# Mutations in a minibinder against thioredoxin

The target is thioredoxin from Pseudomonadota, a small protein that carries out thiol-disulfide exchange. The binding site spans several of its loops and the helices and strand beside them.

Target sequence: MTTTWIRDIQGFAEFDEYVLNASHTQPVLVDFWADWCGPCLFLAPVLKQVIEDYQGQVLLAKVDTEEDENLKLAGRYKVRGFPTVVLIEKSEEVARFSSSRSVPYVREFVETHATLLS

Starting minibinder, 73 residues: DNPEEVEALRAEYLRIIEEQREYLEKRDAEELLREIRNAKSLDELIRVYFRFMRVFYRRSPELYYRFFRGDDQ

On the target, Trp36, Pro39 and Phe82 offer nonpolar surface next to a loop bearing Arg80 and Gly81. This region is flanked by the helical stretch from Asp68 to Arg76 and the segment from Phe97 to Arg101. The binder meets the site mainly through helices 3 and 4.

However plausible they look, the structures and binding effects described here are computed, and none has been measured. Each candidate adds one mutation to the incumbent, the best design so far, and is compared with it.

## D71Q

With D71Q, predicted affinity for the target is maintained. In binder helix 4, Asp71 forms a salt bridge with target Arg96, whereas the neutral Gln71 rests against target Arg80. Binder Asp72 also loses its hydrogen bond to target Tyr105. The salt bridge appears replaceable, and the starting design remains the incumbent.

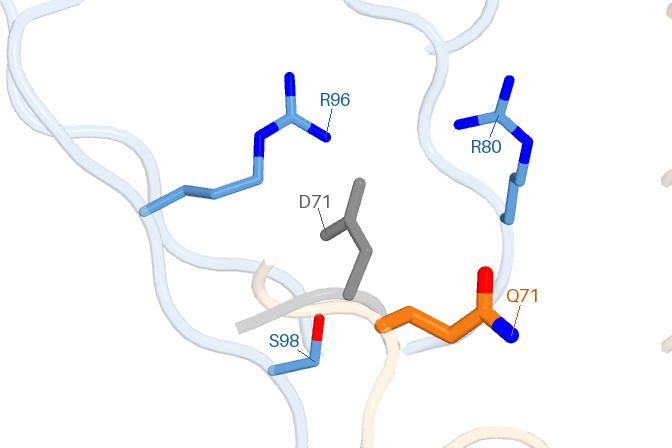
D71Q with target Arg80, Arg96 and Ser98, showing the old side chain in gray, the new one in orange and target residues in blue. Here and below, any dashes link polar atoms that lie close in one sampled model; the text goes by what most predictions agree on, which may be fewer bonds.

## Y49E

Against the target, the Y49E form is predicted to perform worse than the incumbent. Tyr49, in binder helix 3, lies against target Arg80 and hydrogen-bonds to its backbone. Glutamate might seem a natural partner for arginine, but this candidate cannot be placed reliably. A negative charge is probably no substitute for the ring and its hydroxyl, and Tyr49 stays.

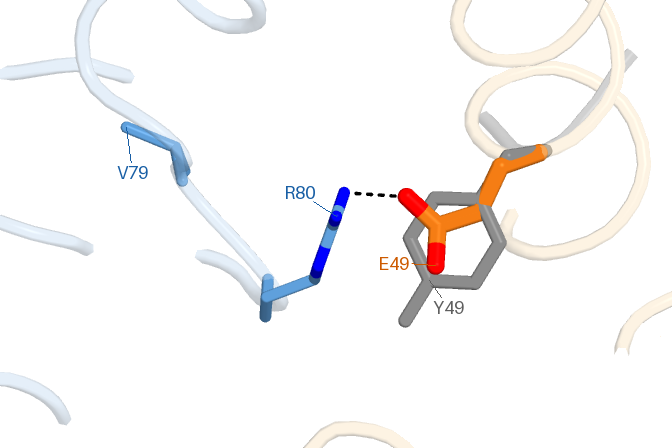
Y49E beside target Val79 and Arg80.

## F68V

F68V versus the incumbent gives a large advantage in predicted binding to the candidate. Phe68, in binder helix 4, only grazes target Arg80 and Gly81, while Val68 settles against Gly81, Ser98 and Ser99. Binder Asp71 also gains contact with target Arg80 and a hydrogen bond to Ser98. The smaller side chain may let the helix sit more snugly. F68V is carried forward.

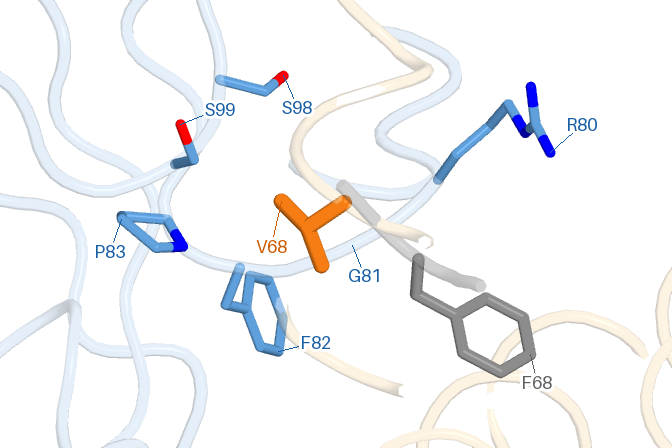
F68V among target Arg80, Gly81, Phe82, Pro83, Ser98 and Ser99.

## R47H

The R47H candidate, set against the incumbent, is modelled as an equivalent binder. Arg47, in binder helix 3, pairs with target Asp68 but sits near the similarly charged Lys72. His47 hydrogen-bonds to target Asp68 and touches Leu71. Relief of repulsion may offset the lost salt bridge, and the incumbent stands.

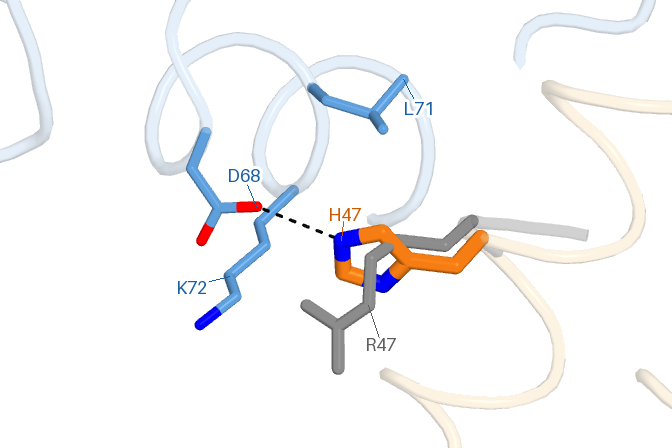
R47H with target Asp68, Leu71 and Lys72.

## D72N

Here is what D72N does to this binder: it leaves predicted affinity about the same. In helix 4, Asn72 keeps the hydrogen bond that Asp72 makes to the backbone of target Ser98. It gives up the salt bridge with target Arg101 but lies against Phe97 and Ser98, which may compensate. Asp72 is retained.

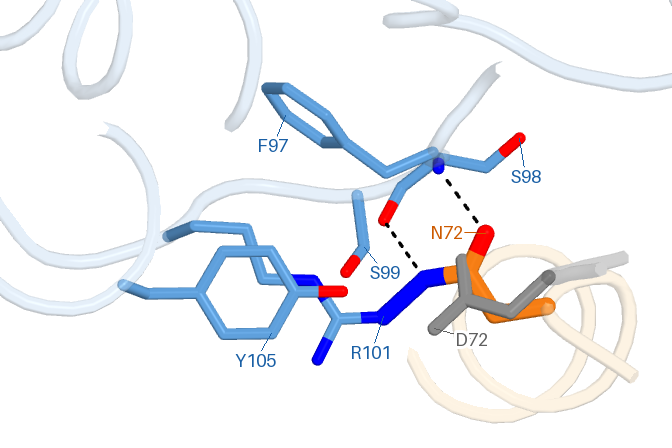
D72N near target Phe97, Ser98, Ser99, Arg101 and Tyr105.

## I46E

With I46E, computed affinity holds steady. Both Ile46 and Glu46, in binder helix 3, contact target Gly75, and several contacts elsewhere rearrange to no net effect. Tolerance of a charge suggests that this position is partly exposed to solvent. The mutation is not kept.

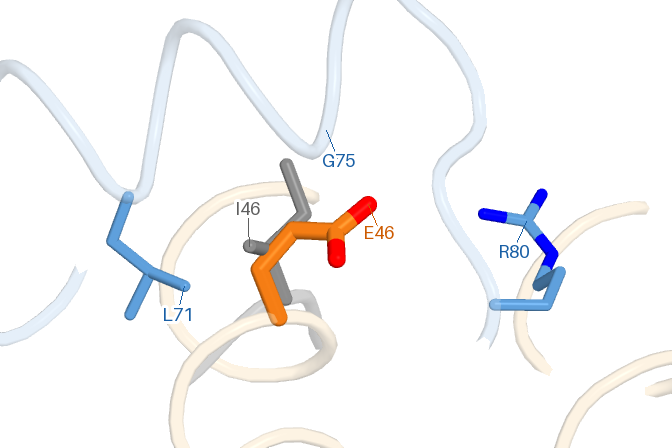
I46E with target Leu71, Gly75 and Arg80.

## I46W

The I46W form is expected to perform better against the target than the incumbent. Where binder Ile46 reaches only target Gly75, tryptophan spreads across Lys72, Gly75 and Arg76. Glycine leaves an open patch on a helix, and a broad ring plausibly covers it well. The gain comes despite the loss of the salt bridge between binder Asp43 and target Lys72. I46W joins F68V in the incumbent.

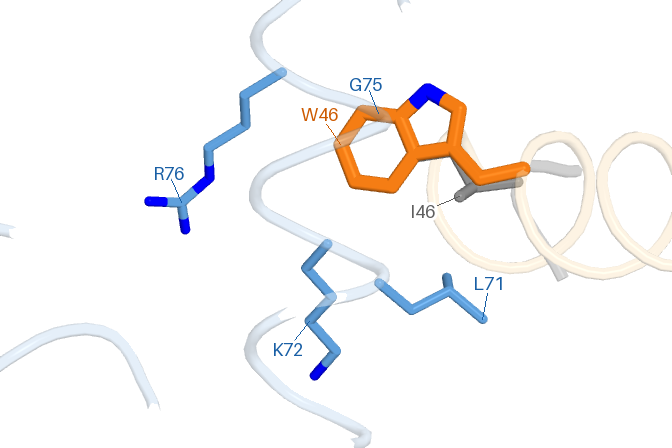
I46W beside target Leu71, Lys72, Gly75 and Arg76.

## M53K

M53K versus the incumbent gives a large predicted advantage to the incumbent. Met53, in binder helix 3, nestles among target Trp36, Arg80, Gly81 and Phe82. The lysine candidate has no dependable pose, so its contacts are unknown. A likely problem is the cost of burying a positive charge among aromatic rings and beside an arginine. Met53 stays.

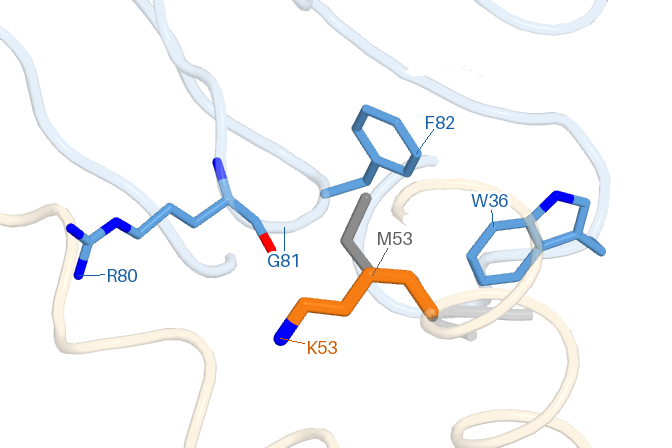
M53K with target Trp36, Arg80, Gly81 and Phe82.

## F50Y

Set against the incumbent, the F50Y candidate is predicted to be a weaker binder. Phe50, in binder helix 3, sits against target Leu71, Ala74 and Phe82. Tyrosine loses Ala74 but adds packing and a hydrogen bond with target Trp36. That bond may not repay the cost of bringing a hydroxyl into a nonpolar patch, and the mutation is dropped.

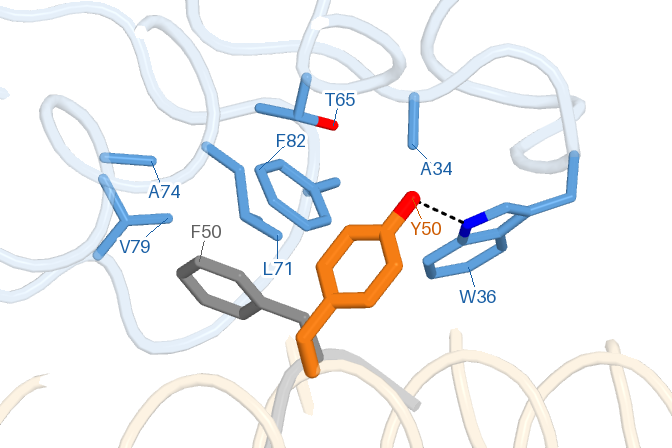
F50Y among target residues including Trp36, Leu71, Ala74 and Phe82.

## L9D

The effect of L9D is to leave expected affinity essentially unchanged. Leu9, in binder helix 1, scarcely reaches target Arg80, whereas Asp9 forms salt bridges with target Lys78 and Arg80. Exposed charge pairs often yield little because water already solvates them well, which may apply here. The incumbent keeps Leu9.

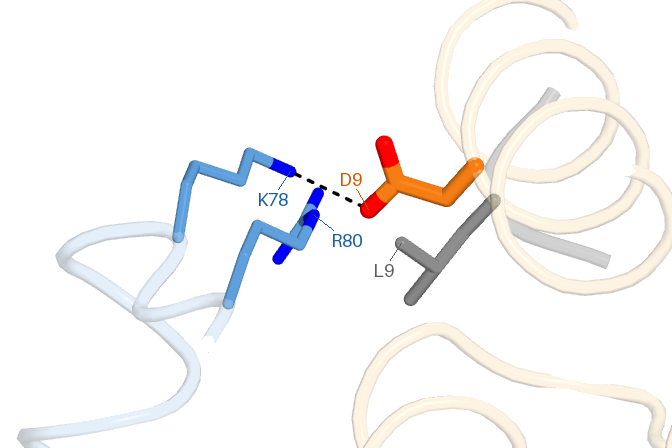
L9D near target Lys78 and Arg80.

## F67L

With F67L, predicted affinity worsens sharply. Phe67, in binder helix 4, only brushes target Arg80, yet the leucine candidate cannot be positioned with confidence. Direct contacts do not explain so large a loss, though the ring may support the binder's own fold. Phe67 is retained.

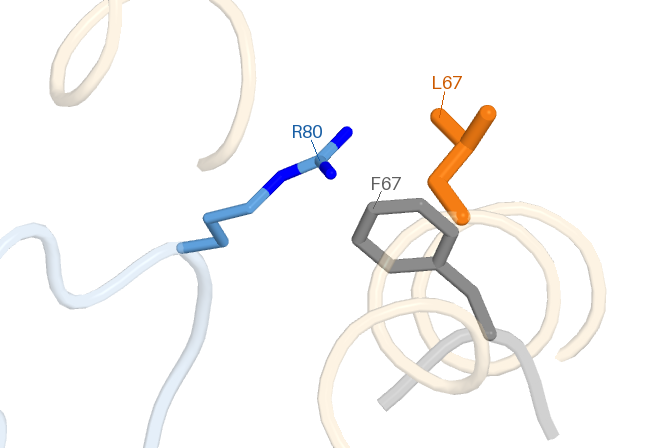
F67L with target Arg80.

## R69A

Against the target, the R69A form is modelled on a par with the incumbent. Arg69, in binder helix 4, leans on target Ser99 and Arg101, bringing like charges together. Ala69 makes a backbone hydrogen bond to Arg101 instead. Lost packing and reduced repulsion may cancel, and the incumbent is unchanged.

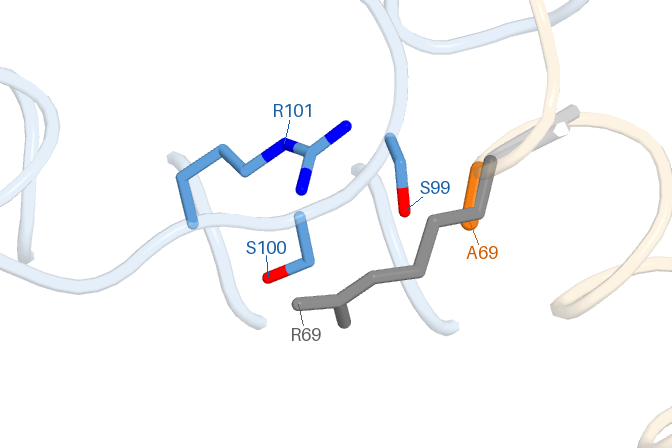
R69A beside target Ser99, Ser100 and Arg101.

## Y49H

Between Y49H and the incumbent, computed binding strongly favors the incumbent. Like Tyr49, binder His49 lies against target Arg80 and hydrogen-bonds to its backbone, so the contacts leave the loss unexplained. Together with Y49E, the result suggests that tyrosine's particular size and reach matter. The mutation is set aside.

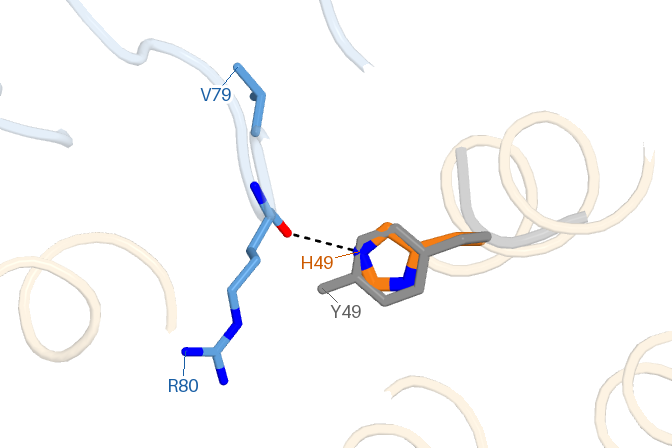
Y49H with target Val79 and Arg80.

## D71L

The D71L candidate is predicted to be a stronger binder than the incumbent. By this stage, Asp71 in binder helix 4 has no consistent partner on the target. Leucine rests against target Arg80, and binder Asp72 gains a hydrogen bond to target Ser98. Glutamine also reached Arg80 without benefit, so leucine's nonpolar surface may better suit the arginine's hydrocarbon stem, although the two were tried in different backgrounds. D71L is carried forward with F68V and I46W.

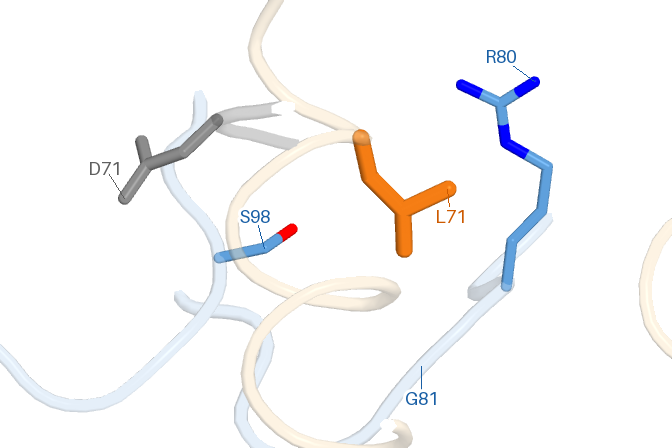
D71L with target Arg80, Gly81 and Ser98, the old binder overlaid on the new pose.

## F50I

Here is what F50I does: it greatly lowers predicted affinity. Binder Ile50 keeps phenylalanine's contacts with target Leu71 and Phe82 but loses Ala74. Binder Trp46 shifts from target Lys72 and Arg76 toward Leu71 and Ala74, and binder Met53 loses target Arg80. Isoleucine branches close to the backbone and may fit this patch poorly. Phe50 stays.

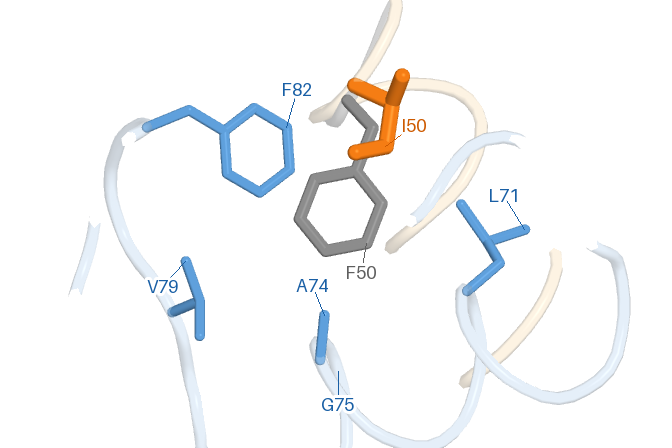
F50I among target Leu71, Ala74, Gly75, Val79 and Phe82.

## F67N

With F67N, modelled affinity falls steeply. Binder Phe67's glancing contact with target Arg80 gives way to an asparagine with no stable target contact. The pose shifts, and binder Trp46 loses its packing against target Lys72 and Arg76. As with F67L, an indirect structural role for the ring is plausible, and the incumbent stands.

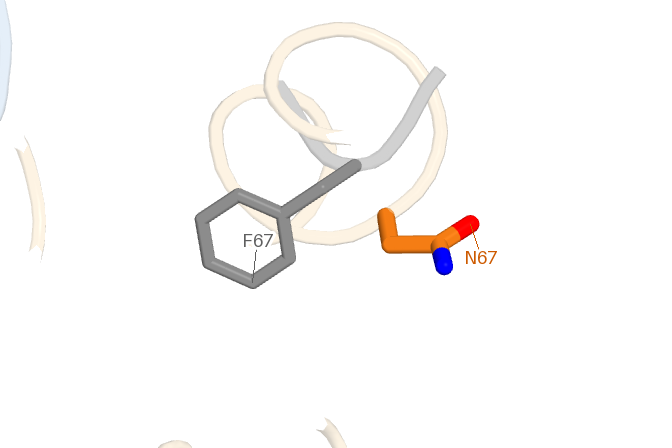
F67N with the old binder overlaid on the new pose and no target residue near enough to draw.

## F50L

The F50L form is expected to perform about as well as the incumbent. Binder Leu50 touches target Leu71 and Phe82 and loses Ala74, just as isoleucine does, so that loss alone cannot account for the other results at this position. Side-chain shape probably matters, since leucine, like phenylalanine, branches farther from the backbone. The incumbent keeps Phe50.

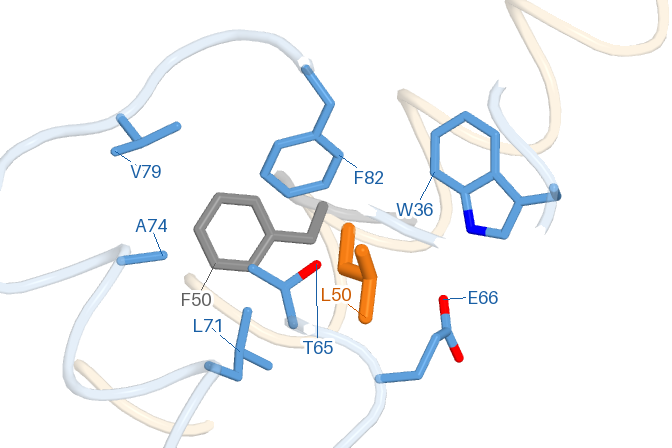
F50L among target residues including Leu71, Ala74, Val79 and Phe82.

## R54V

R54V versus the incumbent is a tie in predicted binding. Arg54 and Val54, in binder helix 3, both lie against target Trp36, suggesting that this contact does not need the charge. Binder Trp46 rearranges along the target helix without evident effect. The mutation is not adopted.

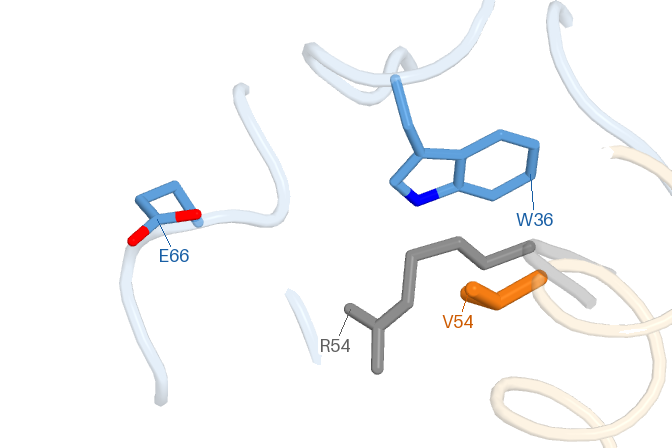
R54V with target Trp36 and Glu66.

## F68V, I46W and D71L together

The best design overall carries these three mutations and is predicted to bind far better than the start, with F68V giving the largest step.

Final sequence: DNPEEVEALRAEYLRIIEEQREYLEKRDAEELLREIRNAKSLDELWRVYFRFMRVFYRRSPELYYRFVRGLDQ

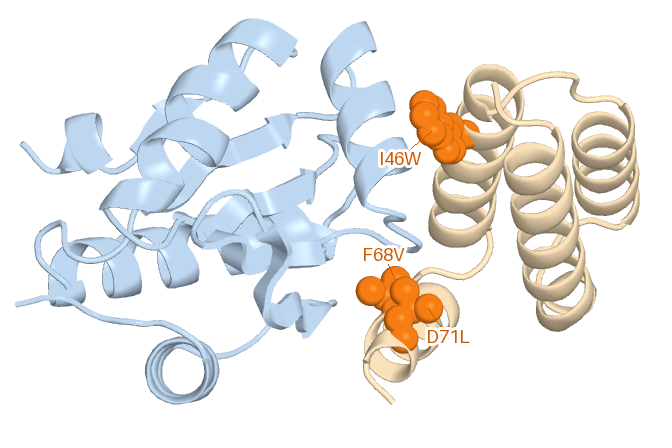
The final complex, with the target in pale blue, the binder in pale orange and the side chains changed by F68V, I46W and D71L as orange spheres.

The predictions favor a nonpolar center on binder helix 3. Met53 covers target Trp36 and the loop from Arg80 to Phe82, phenylalanine or leucine at binder position 50 meets target Leu71 and Phe82, and binder Tyr49 holds the backbone of target Arg80. Binder Tyr57 and Tyr64 also contact target Trp36 and hydrogen-bond to the target backbone, but their importance is untested.

Around that center, the predictions favor nonpolar side chains sized to the local surface: a broad tryptophan at binder position 46 over target Gly75, a compact valine at 68 against target Gly81, Ser98 and Ser99, and leucine at 71 against target Arg80. They also favor keeping binder Phe67 despite its slight contact. The charge changes tried at binder positions 9, 46, 47, 54, 69 and 72 make little predicted difference. The binder substitutions the predictions advise against are lysine at 53, tyrosine or isoleucine at 50, glutamate or histidine at 49, and leucine or asparagine at 67.